# An antibody Fv against a DUF1876 protein

The Fv covered a helical face of the DUF1876 domain-containing protein from *Antrihabitans stalactiti*, together with a neighbouring strand and nearby loops. This surface mixed acidic side chains, hydrophobic patches and exposed backbone.

Target: MKITSVEILLDKNGNDTRAVARLRPDGAPATIGTGLANLSRTDADSPENIEKLATARALVDLAEQLFETVDSANALPTGWSY

Starting Fv: VH: QVQLQESGPGLVKPSETLSLTCTVSGGSVSSRGSSWGWIRQPPGKGLEWIGSISYSRITNYNPSLKSRVTISVDTSKNQFSLKMNSMTAADTAVYYCARKSREILSDGSTIGKTAFDYWGQGTLVTVSS VL: QSALTQPPSVSGAPGQRVAISCTGSSAKKGSVLNVHWYQQLPRTAPKLLIYGWGERASGVPDRFSGSQSGTSASLVITGLQPEDEADYFCQSFDLSTGARVFGTGTKVTVL

This is the structural model for those sequences.
């Protein structure tokens, strides 16, 4: 079993909350996803919700970057059934 | 300023292979953190992503096209190319090349844009007998 | 891969506010969470307008803004100008495949 971890860093500036999702394999440079959320009326209605939203967005951005580091032809379900 | 220019034939016969080349100037196809994409637009219609190739030659293709598509890089000419087999009339479109870049931090970490920030002018490819 | 759905057209008078929606299918909820917006003026290549989680590209006026809420994203143009008459496309990716997905496009008409 191999454990891989993602660190979430949160930074607040006024109504903006920025999350950084950092995937750092041992001995390798990190892949970093970022997410931004604003405490204004359209993004979130509480500090707890804005942090969750920023975190979720950073994780989506990280996932998109990870897809670009693998051959997408190999990532497609071939022979899989659900 | 990075500039992108598509080149290739404007007319392709049905069942034949399209070959397009994108020439990059003001930057390098091998520039760390960059990905190079092909997007097409049928006349009067929307945009369709075809695929991309990273500076390290990792390819990603639209699943609906992947059986017919190859994207490659020629570093000596500072170009990347699209090859699409088995062309049909439905493939008539303006073909764009575009860049998507990532920021590389001093420790080698990547943090990036996930959008195409520079586009070529596009080249019309008509598939006609 | 399903395209992201946008209204075919919206219109407004100069100085007004228009909004363009971008929605994914209910089964592809992740395809609208990292939405970028492109402006395509007549007979030109697309130009990046809004990227990431609402960042404006260099040189884009602050009357353009992007937001995401729930299963949709929105591009808002305030203070509508005649030069804003163009086609607008959203773009995200399909979280299940990593494929890039564009919206169906919206024509903005300035009355």
């Amino acid at each position: 079993m191999k454990i891989t971890s993602v660190e979430i860093l949160l930074d607040k500036n006024g109504n903006d909350t920025r999350a950084v999702a950092r995937l750092r394999p041992d001995g390798a440079p990190a892949t970093i996803g970022t997410g931004l959320a604003n405490l204004s009326r359209t993004d979130a209605d509480s500090p707890e919700n804005i942090e969750k939203l920023a975190t979720a967005r950073a994780l989506v951005d990280l996932a998109e970057q990870l897809f670009e580091t693998v051959d997408s032809a190999n990532a497609l379900p071939t022979g899989w059934s659900y | 300023q990075v500039q992108l220019q598509e080149s290739g034939p404007g007319l392709v016969k049905p069942s034949e292979t399209l070959s397009l080349t994108c020439t990059v100037s003001g930057g390098s196809v091998s520039s760390r953190g960059s990905s190079w994409g092909w997007i097409r637009q049928p006349p009067g219609k929307g945009l369709e992503w075809i695929g991309s190739i990273s500076y390290s030659r990792i390819t990603n293709y639209n699943p609906s096209l992947k059986s017919r598509v190859t994207i490659s890089v020629d570093t000596s000419k500072n170009q990347f190319s699209l090859k699409m087999n088995s062309m049909t009339a439905a493939d008539t479109a303006v073909y764009y090349c575009a860049r998507k870049s990532r920021e590389i931090l001093s420790d080698g970490s990547t943090i990036g844009k996930t959008a195409f920030d520079y586009w070529g002018q596009g080249t019309l490819v008509t598939v006609s007998s | 891969q399903s395209a992201l759905t946008q209204p075919p057209s919206v219109s407004g008078a100069p100085g007004q506010r228009v909004a363009i929606s971008c929605t994914g299918s209910s089964a592809k909820k992740g395809s609208v969470l990292n939405v970028h917006w492109y402006q395509q003026l007549p007979r030109t290549a697309p130009k990046l307008l809004i990227y990431g989680w609402g960042e404006r590209a260099s040189g884009v006026p602050d009357r353009f803004s992007g937001s995401q809420s729930g299963t949709s994203a929105s591009l808002v143009i305030t203070g509508l100008q005649p030069e804003d008459e163009a086609d607008y496309f959203c773009q995200s990716f399909d979280l299940s495949t990593g494929a890039r997905v564009f919206g169906t496009g919206t024509k903005v008409t300035v009355l």

All structures and outcomes came from computation, and none from experiment. Numbering is sequential along each chain. Binder residues are labelled heavy or light; unlabelled residues belong to the target.

## Round 1

Heavy Arg102, which packed against Gln65 and paired with Glu68, went to Lys; light Gly30, without steady contact, went to Leu. Predicted binding was essentially unchanged. The lysine only grazed both partners and the leucine grazed Val60, suggesting that this salt bridge was dispensable.

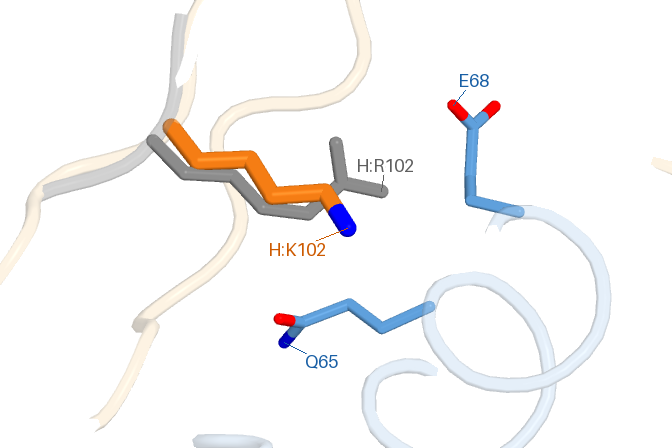
Heavy Arg102 (gray) to Lys (orange), with target Gln65 and Glu68 in blue. In every panel, a dashed line is a polar contact in that particular model; the discussion ignores those that don't recur across predictions.

## Round 2

Heavy Asn60 to Ser and heavy Thr114 to Tyr replaced residues that respectively brushed the region around Val70 and rested on Glu64. The score held level. Tyrosine spanned Glu64, Gln65 and Glu68, but light Arg100 lost its Glu64 packing, perhaps offsetting that gain.

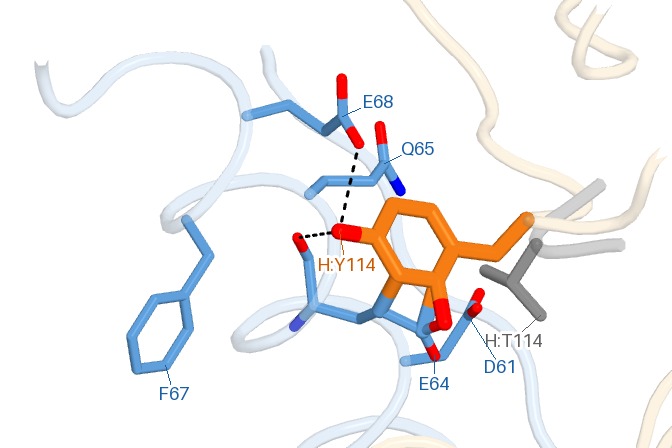
Heavy Thr114 to Tyr, with Glu64, Gln65 and Glu68.

## Round 3

Heavy Tyr61, grazing Ser72, became Asn, and light Phe93, against Glu64, became Trp. Predicted binding stayed similar. Tryptophan covered Val60, Ala63 and Phe67 and hydrogen-bonded to Glu64, while light Trp53 lost strand contacts, a possible trade-off.

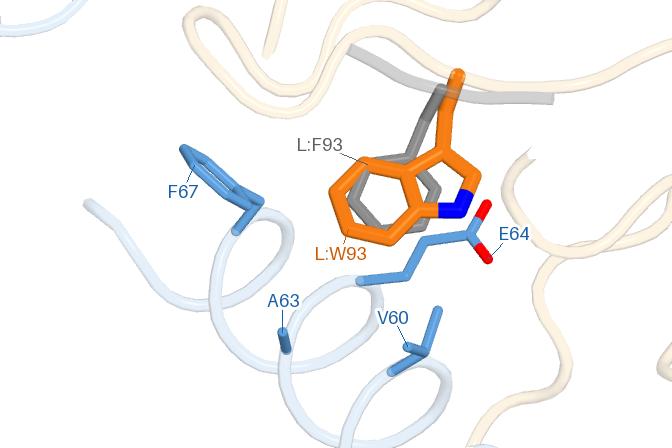
Light Phe93 to Trp, with Val60, Ala63, Glu64 and Phe67.

## Round 4

Heavy Ser35 to Val and light Phe93 to Tyr altered a faint Glu68 contact and the packing on Glu64. The variant tied with the running best. Valine met Glu68 and tyrosine added Phe67, but light Arg100 lost its Glu64 salt bridge.

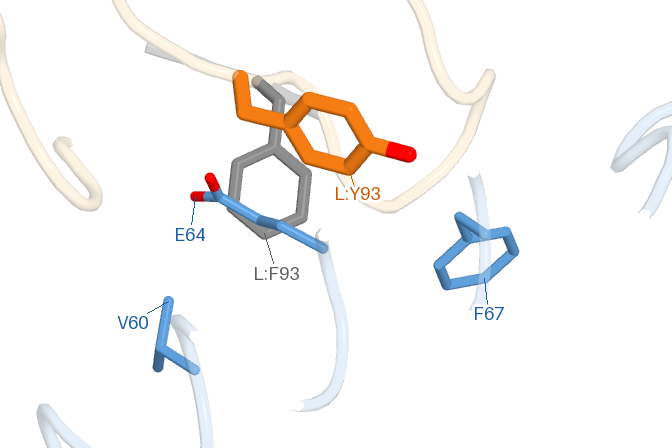
Light Phe93 to Tyr, with Glu64 and Phe67.

## Round 5

Heavy Thr59, skimming Val70 and Ser72, went to Ala; light Glu55, skimming Leu36, went to Asp. Predicted binding hardly moved, leaving the starting Fv as the running best. Alanine grazed Asp71 and aspartate had no steady partner, so little seemed at stake.

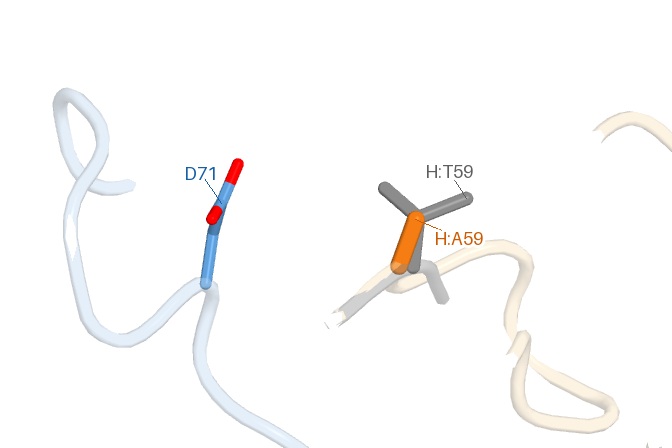
Heavy Thr59 to Ala, with Asp71.

## Round 6

Heavy Gly112, loosely touching Ile32, Asp61 and Gln65, became Ser; light Asn34, hydrogen-bonded to Glu64, became Lys. The variant was predicted to bind more tightly and became the running best. Serine hydrogen-bonded to Asp61 and packed against Gln65, while lysine formed salt bridges with Asp61 and Glu64. A cation plausibly suited two carboxylates one helical turn apart, although neither mutation was tested alone.

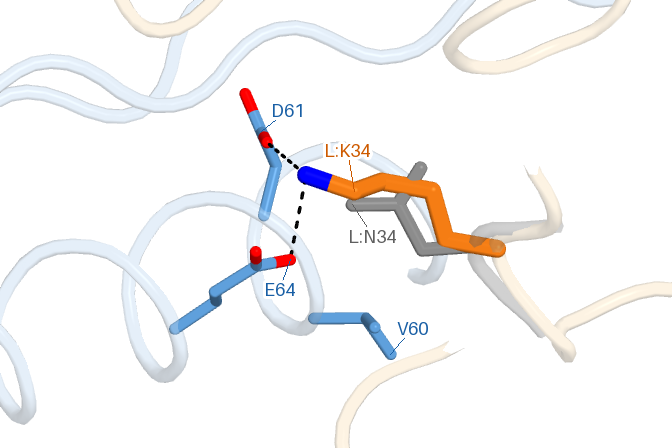
Light Asn34 to Lys, with Asp61 and Glu64.

## Round 7

Heavy Ser109, bonded to the Ala30 backbone, went to Arg; light Phe93, against Glu64 and Phe67, went to Ile. Predicted binding was weaker. The pose shifted, arginine found no steady partner, isoleucine kept only Glu64, and heavy Thr110 lost its backbone bonds to Ala30 and Ile32. Arginine may have been too bulky for that close backbone pairing.

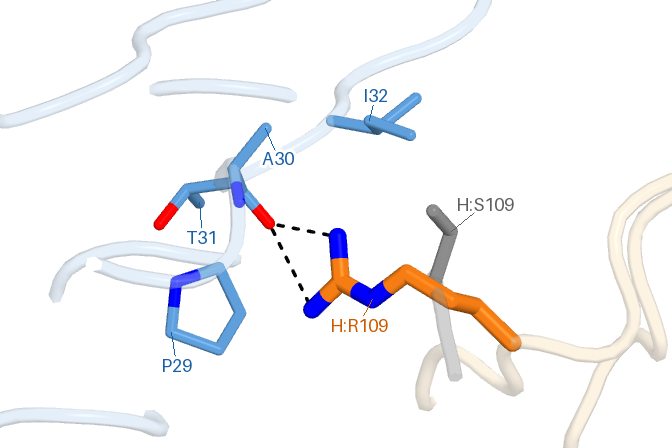
Heavy Ser109 to Arg, with Ala30 and Ile32, the old binder overlaid on the new pose.

## Round 8

Heavy Asn60, faintly touching the Val70 region, became Ile; heavy Lys100, paired with Glu68, became Arg; and heavy Ser112, contacting Asp61 and Gln65, reverted to Gly. The score was comparable. Isoleucine lay against Phe67, arginine preserved the salt bridge and glycine disengaged, suggesting that the serine's contacts were replaceable.

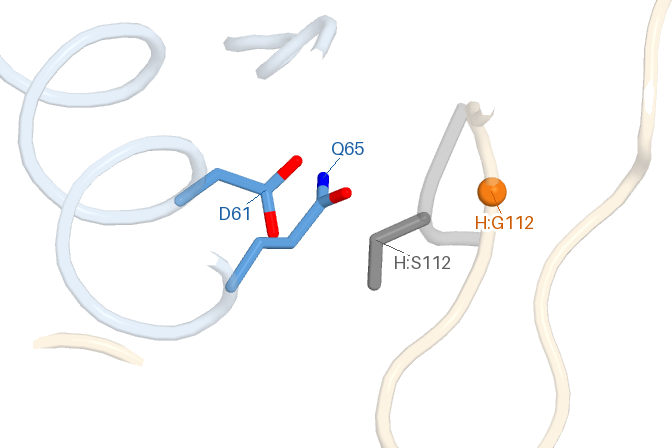
Heavy Ser112 to Gly, with Asp61 and Gln65.

## Round 9

Heavy Thr59, brushing Val70, Asp71 and Ser72, went to Ser; light Ser96, without steady contact, went to Tyr. The pair was inferior by the score. Serine brushed Val70 and Asp71, tyrosine scarcely reached Phe67, and heavy Ile58 lost its Val70 packing. Threonine's methyl group may have helped shape the binder loop.

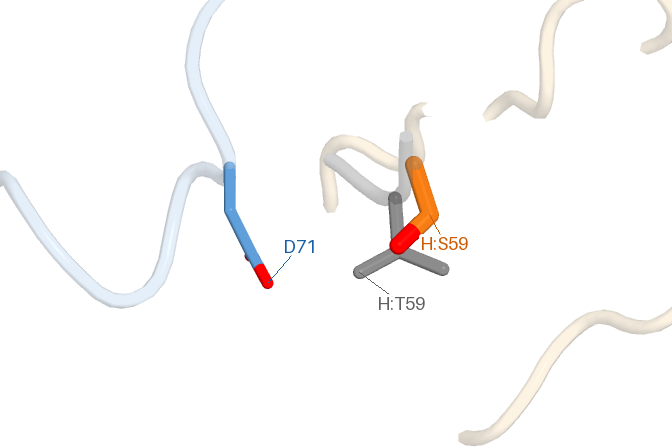
Heavy Thr59 to Ser, with Asp71.

## Round 10

Light Trp53, which bonded to the Thr34 backbone and covered Gly35, Leu36, Arg57 and Val60, became Glu. Heavy Tyr61, backbone-bonded to Ser72, became Gln, and light Phe93, against Glu64 and Phe67, became Arg. Together they were predicted to diminish binding. In a shifted pose, glutamate held only Thr34 and Leu36, glutamine disengaged, and arginine paired with Glu64 while light Lys34 lost that bridge. New polar bonds apparently could not replace the aromatic surfaces.

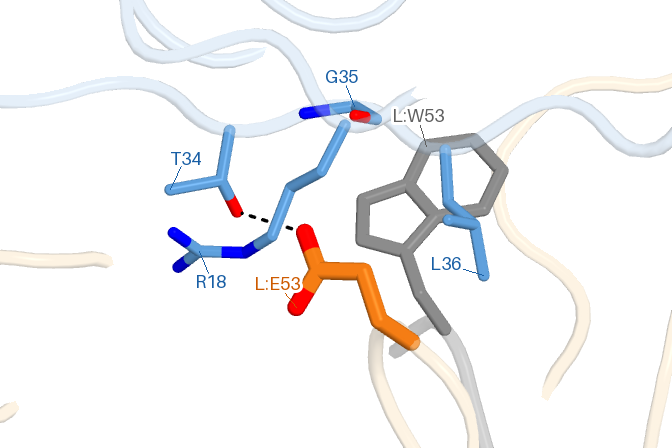
Light Trp53 to Glu, with Thr34, Gly35 and Leu36, the old binder overlaid on the new pose.

## Round 11

Heavy Ile111, against Ile32, went to Ser. Alongside it, heavy Ser112 to Gly and light Lys34 to Asn reverted the residues contacting Asp61, Glu64 and Gln65. Predicted binding was far weaker. No reliable pose emerged, so contacts could not be read. Since this was the starting Fv with only heavy Ile111 changed, hydrophobic packing on the strand may have mattered.

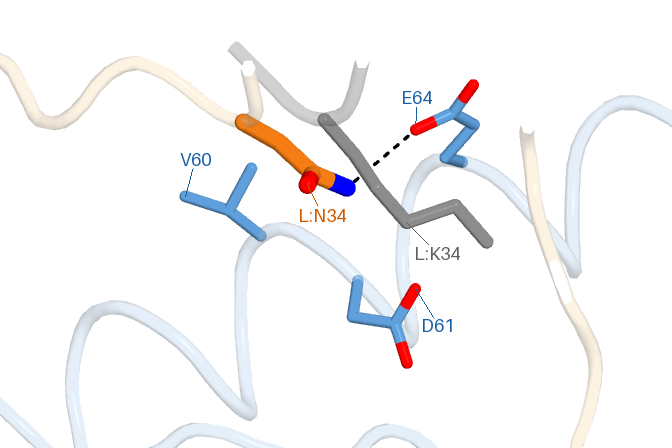
Light Lys34 to Asn, with Asp61 and Glu64.

## Round 12

Heavy Ser112, touching Asp61 and Gln65, became Tyr; light Phe93, touching Glu64 and Phe67, became Asn. This Fv was predicted to bind more weakly. The pose moved, with tyrosine retaining only Gln65 and asparagine only Glu64. Crowding or lost aromatic packing could have been responsible.

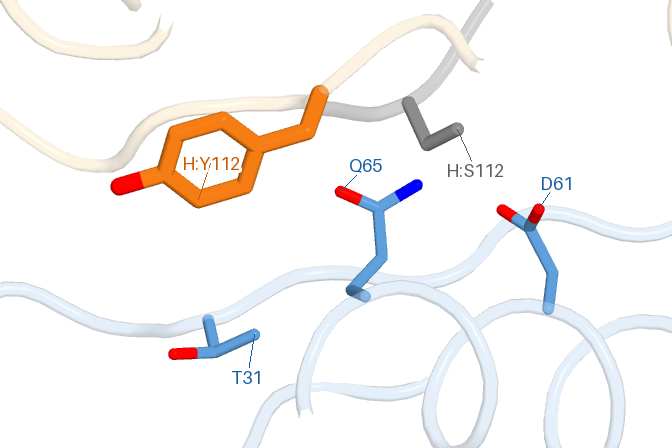
Heavy Ser112 to Tyr, with Asp61 and Gln65.

## Round 13

Light Ser31, whose backbone bonded to Arg57, went to Asp; light Arg100, bridging Glu64 and Glu68, went to Lys. Superior by the score, this variant became the running best. Lysine kept both salt bridges, aspartate made no steady contact, and light Leu33 gained packing on Val60. These contacts did not clearly explain the improvement.

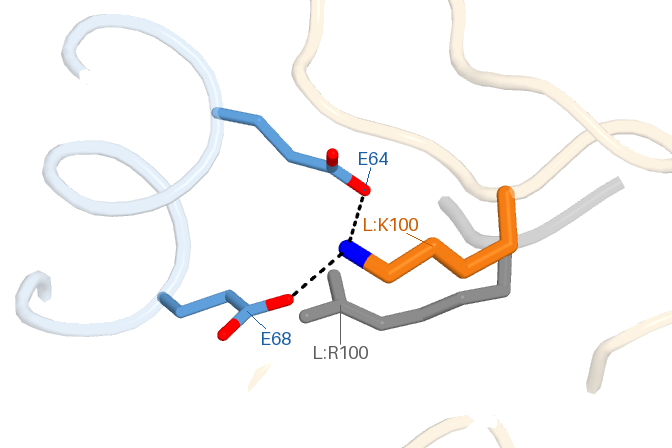
Light Arg100 to Lys, with Glu64 and Glu68.

## Round 14

Heavy Thr59, now bonded to Asp71 and Ser72, became Ser; heavy Thr110, backbone-paired with Ala30 and Ile32, became Phe. Predicted binding weakened. Serine held only Ser72, phenylalanine merely grazed Ala30 and Ile32, and heavy Ser109 lost its Ala30 bond. Hydrogen bonds lost at either site were a likely cost.

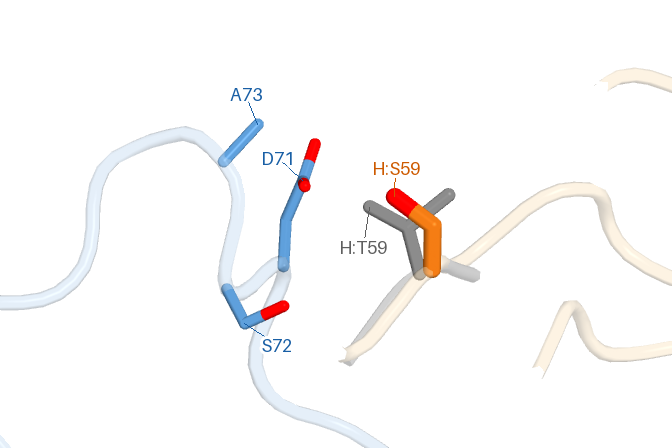
Heavy Thr59 to Ser, with Asp71 and Ser72.

## Round 15

Heavy Ser112, on Gln65, went to Gly; heavy Lys113, without a steady partner, to Arg; and light Leu95, skimming Ala63 and Phe67, to Phe. The score was much the same. In a shifted pose, phenylalanine reached Val60, Ala63, Glu64 and Tyr82, while the other two made little contact. Losses elsewhere on Val60 and Glu64 perhaps cancelled the gain.

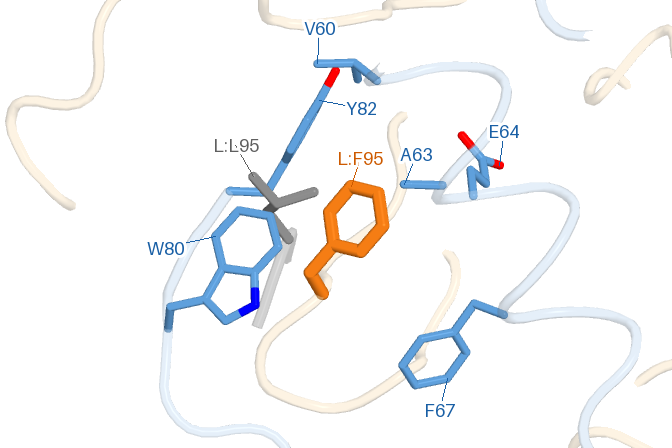
Light Leu95 to Phe, with Val60, Ala63, Glu64 and Tyr82.

## Round 16

The unengaged heavy Lys113 became Pro; light Leu33, on Val60, became Arg; and light Lys100, bridging Glu64 and Glu68, reverted to Arg. The combination was predicted to diminish binding. Proline stayed unengaged, light Arg33 only grazed Val60, and light Arg100 held Glu68 alone. The lost bridge or proline's backbone constraint may have contributed.

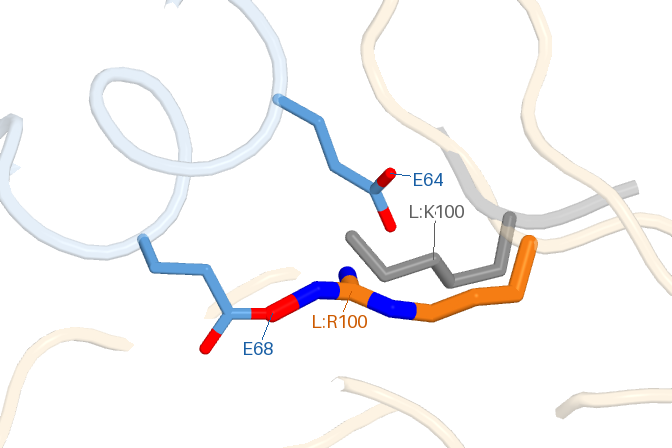
Light Lys100 to Arg, with Glu64 and Glu68.

## Round 17

Heavy Ser35 to Met and light Lys29 to Asn replaced residues lacking steady contacts, while light Leu33, on Val60, again became Arg. Predicted binding was stronger, and all three were carried forward. Methionine packed against Glu68, asparagine remained free, and arginine grazed Val60, now covered by light Val32. Heavy Asn60 and heavy Tyr61 also gained packing, although heavy Lys100 and light Lys34 lost their Glu64 bridges. The added packing possibly outweighed those losses, but no single mutation could be credited.

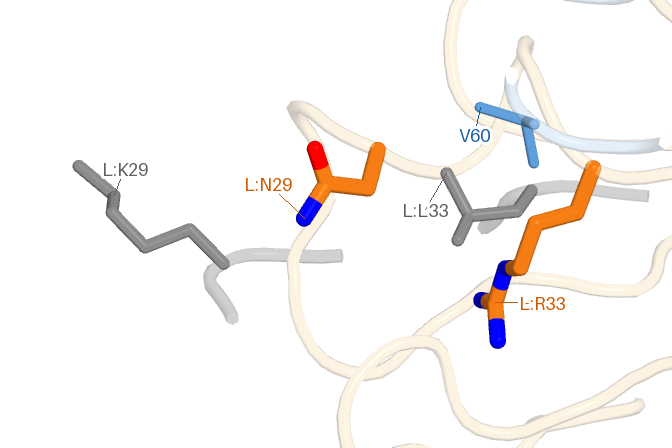
Light Leu33 to Arg and light Lys29 to Asn, with Val60.

## Round 18

Heavy Lys100, paired with Glu68, went to Gly; light Lys34, paired with Asp61, went to Leu. The variant was predicted to bind far more weakly. Its pose was too uncertain to interpret, but removing two cations facing an acidic helix was a plausible cause.

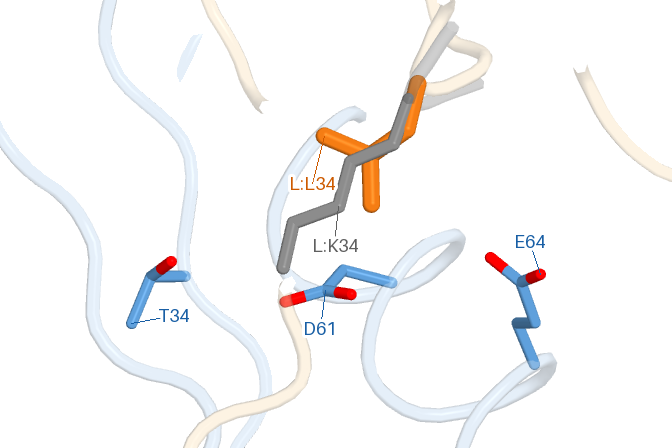
Light Lys34 to Leu, with Asp61 and Glu64.

## What the predictions favored

The round 17 Fv was the overall best, far superior to the start by the score, with a moderately confident modelled interface.

Final Fv: VH: QVQLQESGPGLVKPSETLSLTCTVSGGSVSSRGSMWGWIRQPPGKGLEWIGSISYSRITNYNPSLKSRVTISVDTSKNQFSLKMNSMTAADTAVYYCARKSREILSDGSTISKTAFDYWGQGTLVTVSS VL: QSALTQPPSVSGAPGQRVAISCTGSSAKNGDVRKVHWYQQLPRTAPKLLIYGWGERASGVPDRFSGSQSGTSASLVITGLQPEDEADYFCQSFDLSTGAKVFGTGTKVTVL

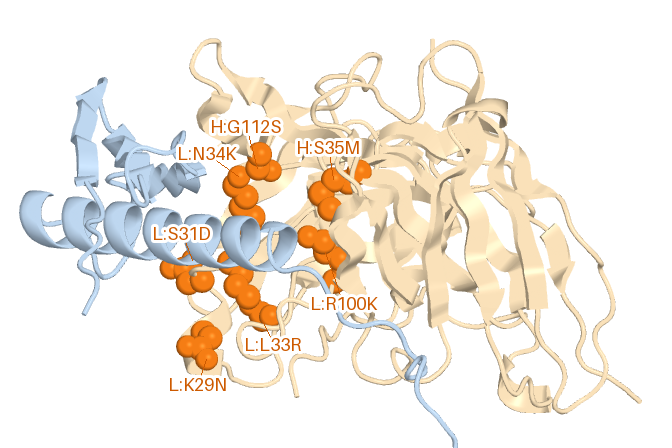
The final complex, with the target pale blue, the binder pale orange and side chains differing from the start as orange spheres.

The predictions favored positive charge facing Asp61, Glu64 and Glu68, supplied by light Lys34, light Lys100 and heavy Lys100, where Arg was also tolerated. Around those charges they favored nonpolar packing: heavy Met35 on Glu68, an aromatic ring at light 93 over the helix, light Trp53 between helix and strand, and heavy Ile111 on Ile32. Small polar residues suited the edges, with heavy Ser109 and heavy Thr110 along the Ala30 to Ile32 backbone and heavy Thr59 at Asp71 and Ser72.

Although mutations always came in groups, the predictions argued against removing the cations facing the helix, placing bulky residues at heavy 109, 110 or 112, trimming heavy Thr59 to Ser, or giving up the hydrophobic side chains at heavy 111, light 53 and light 93. Larger rings that added contacts while others were lost brought no predicted gain.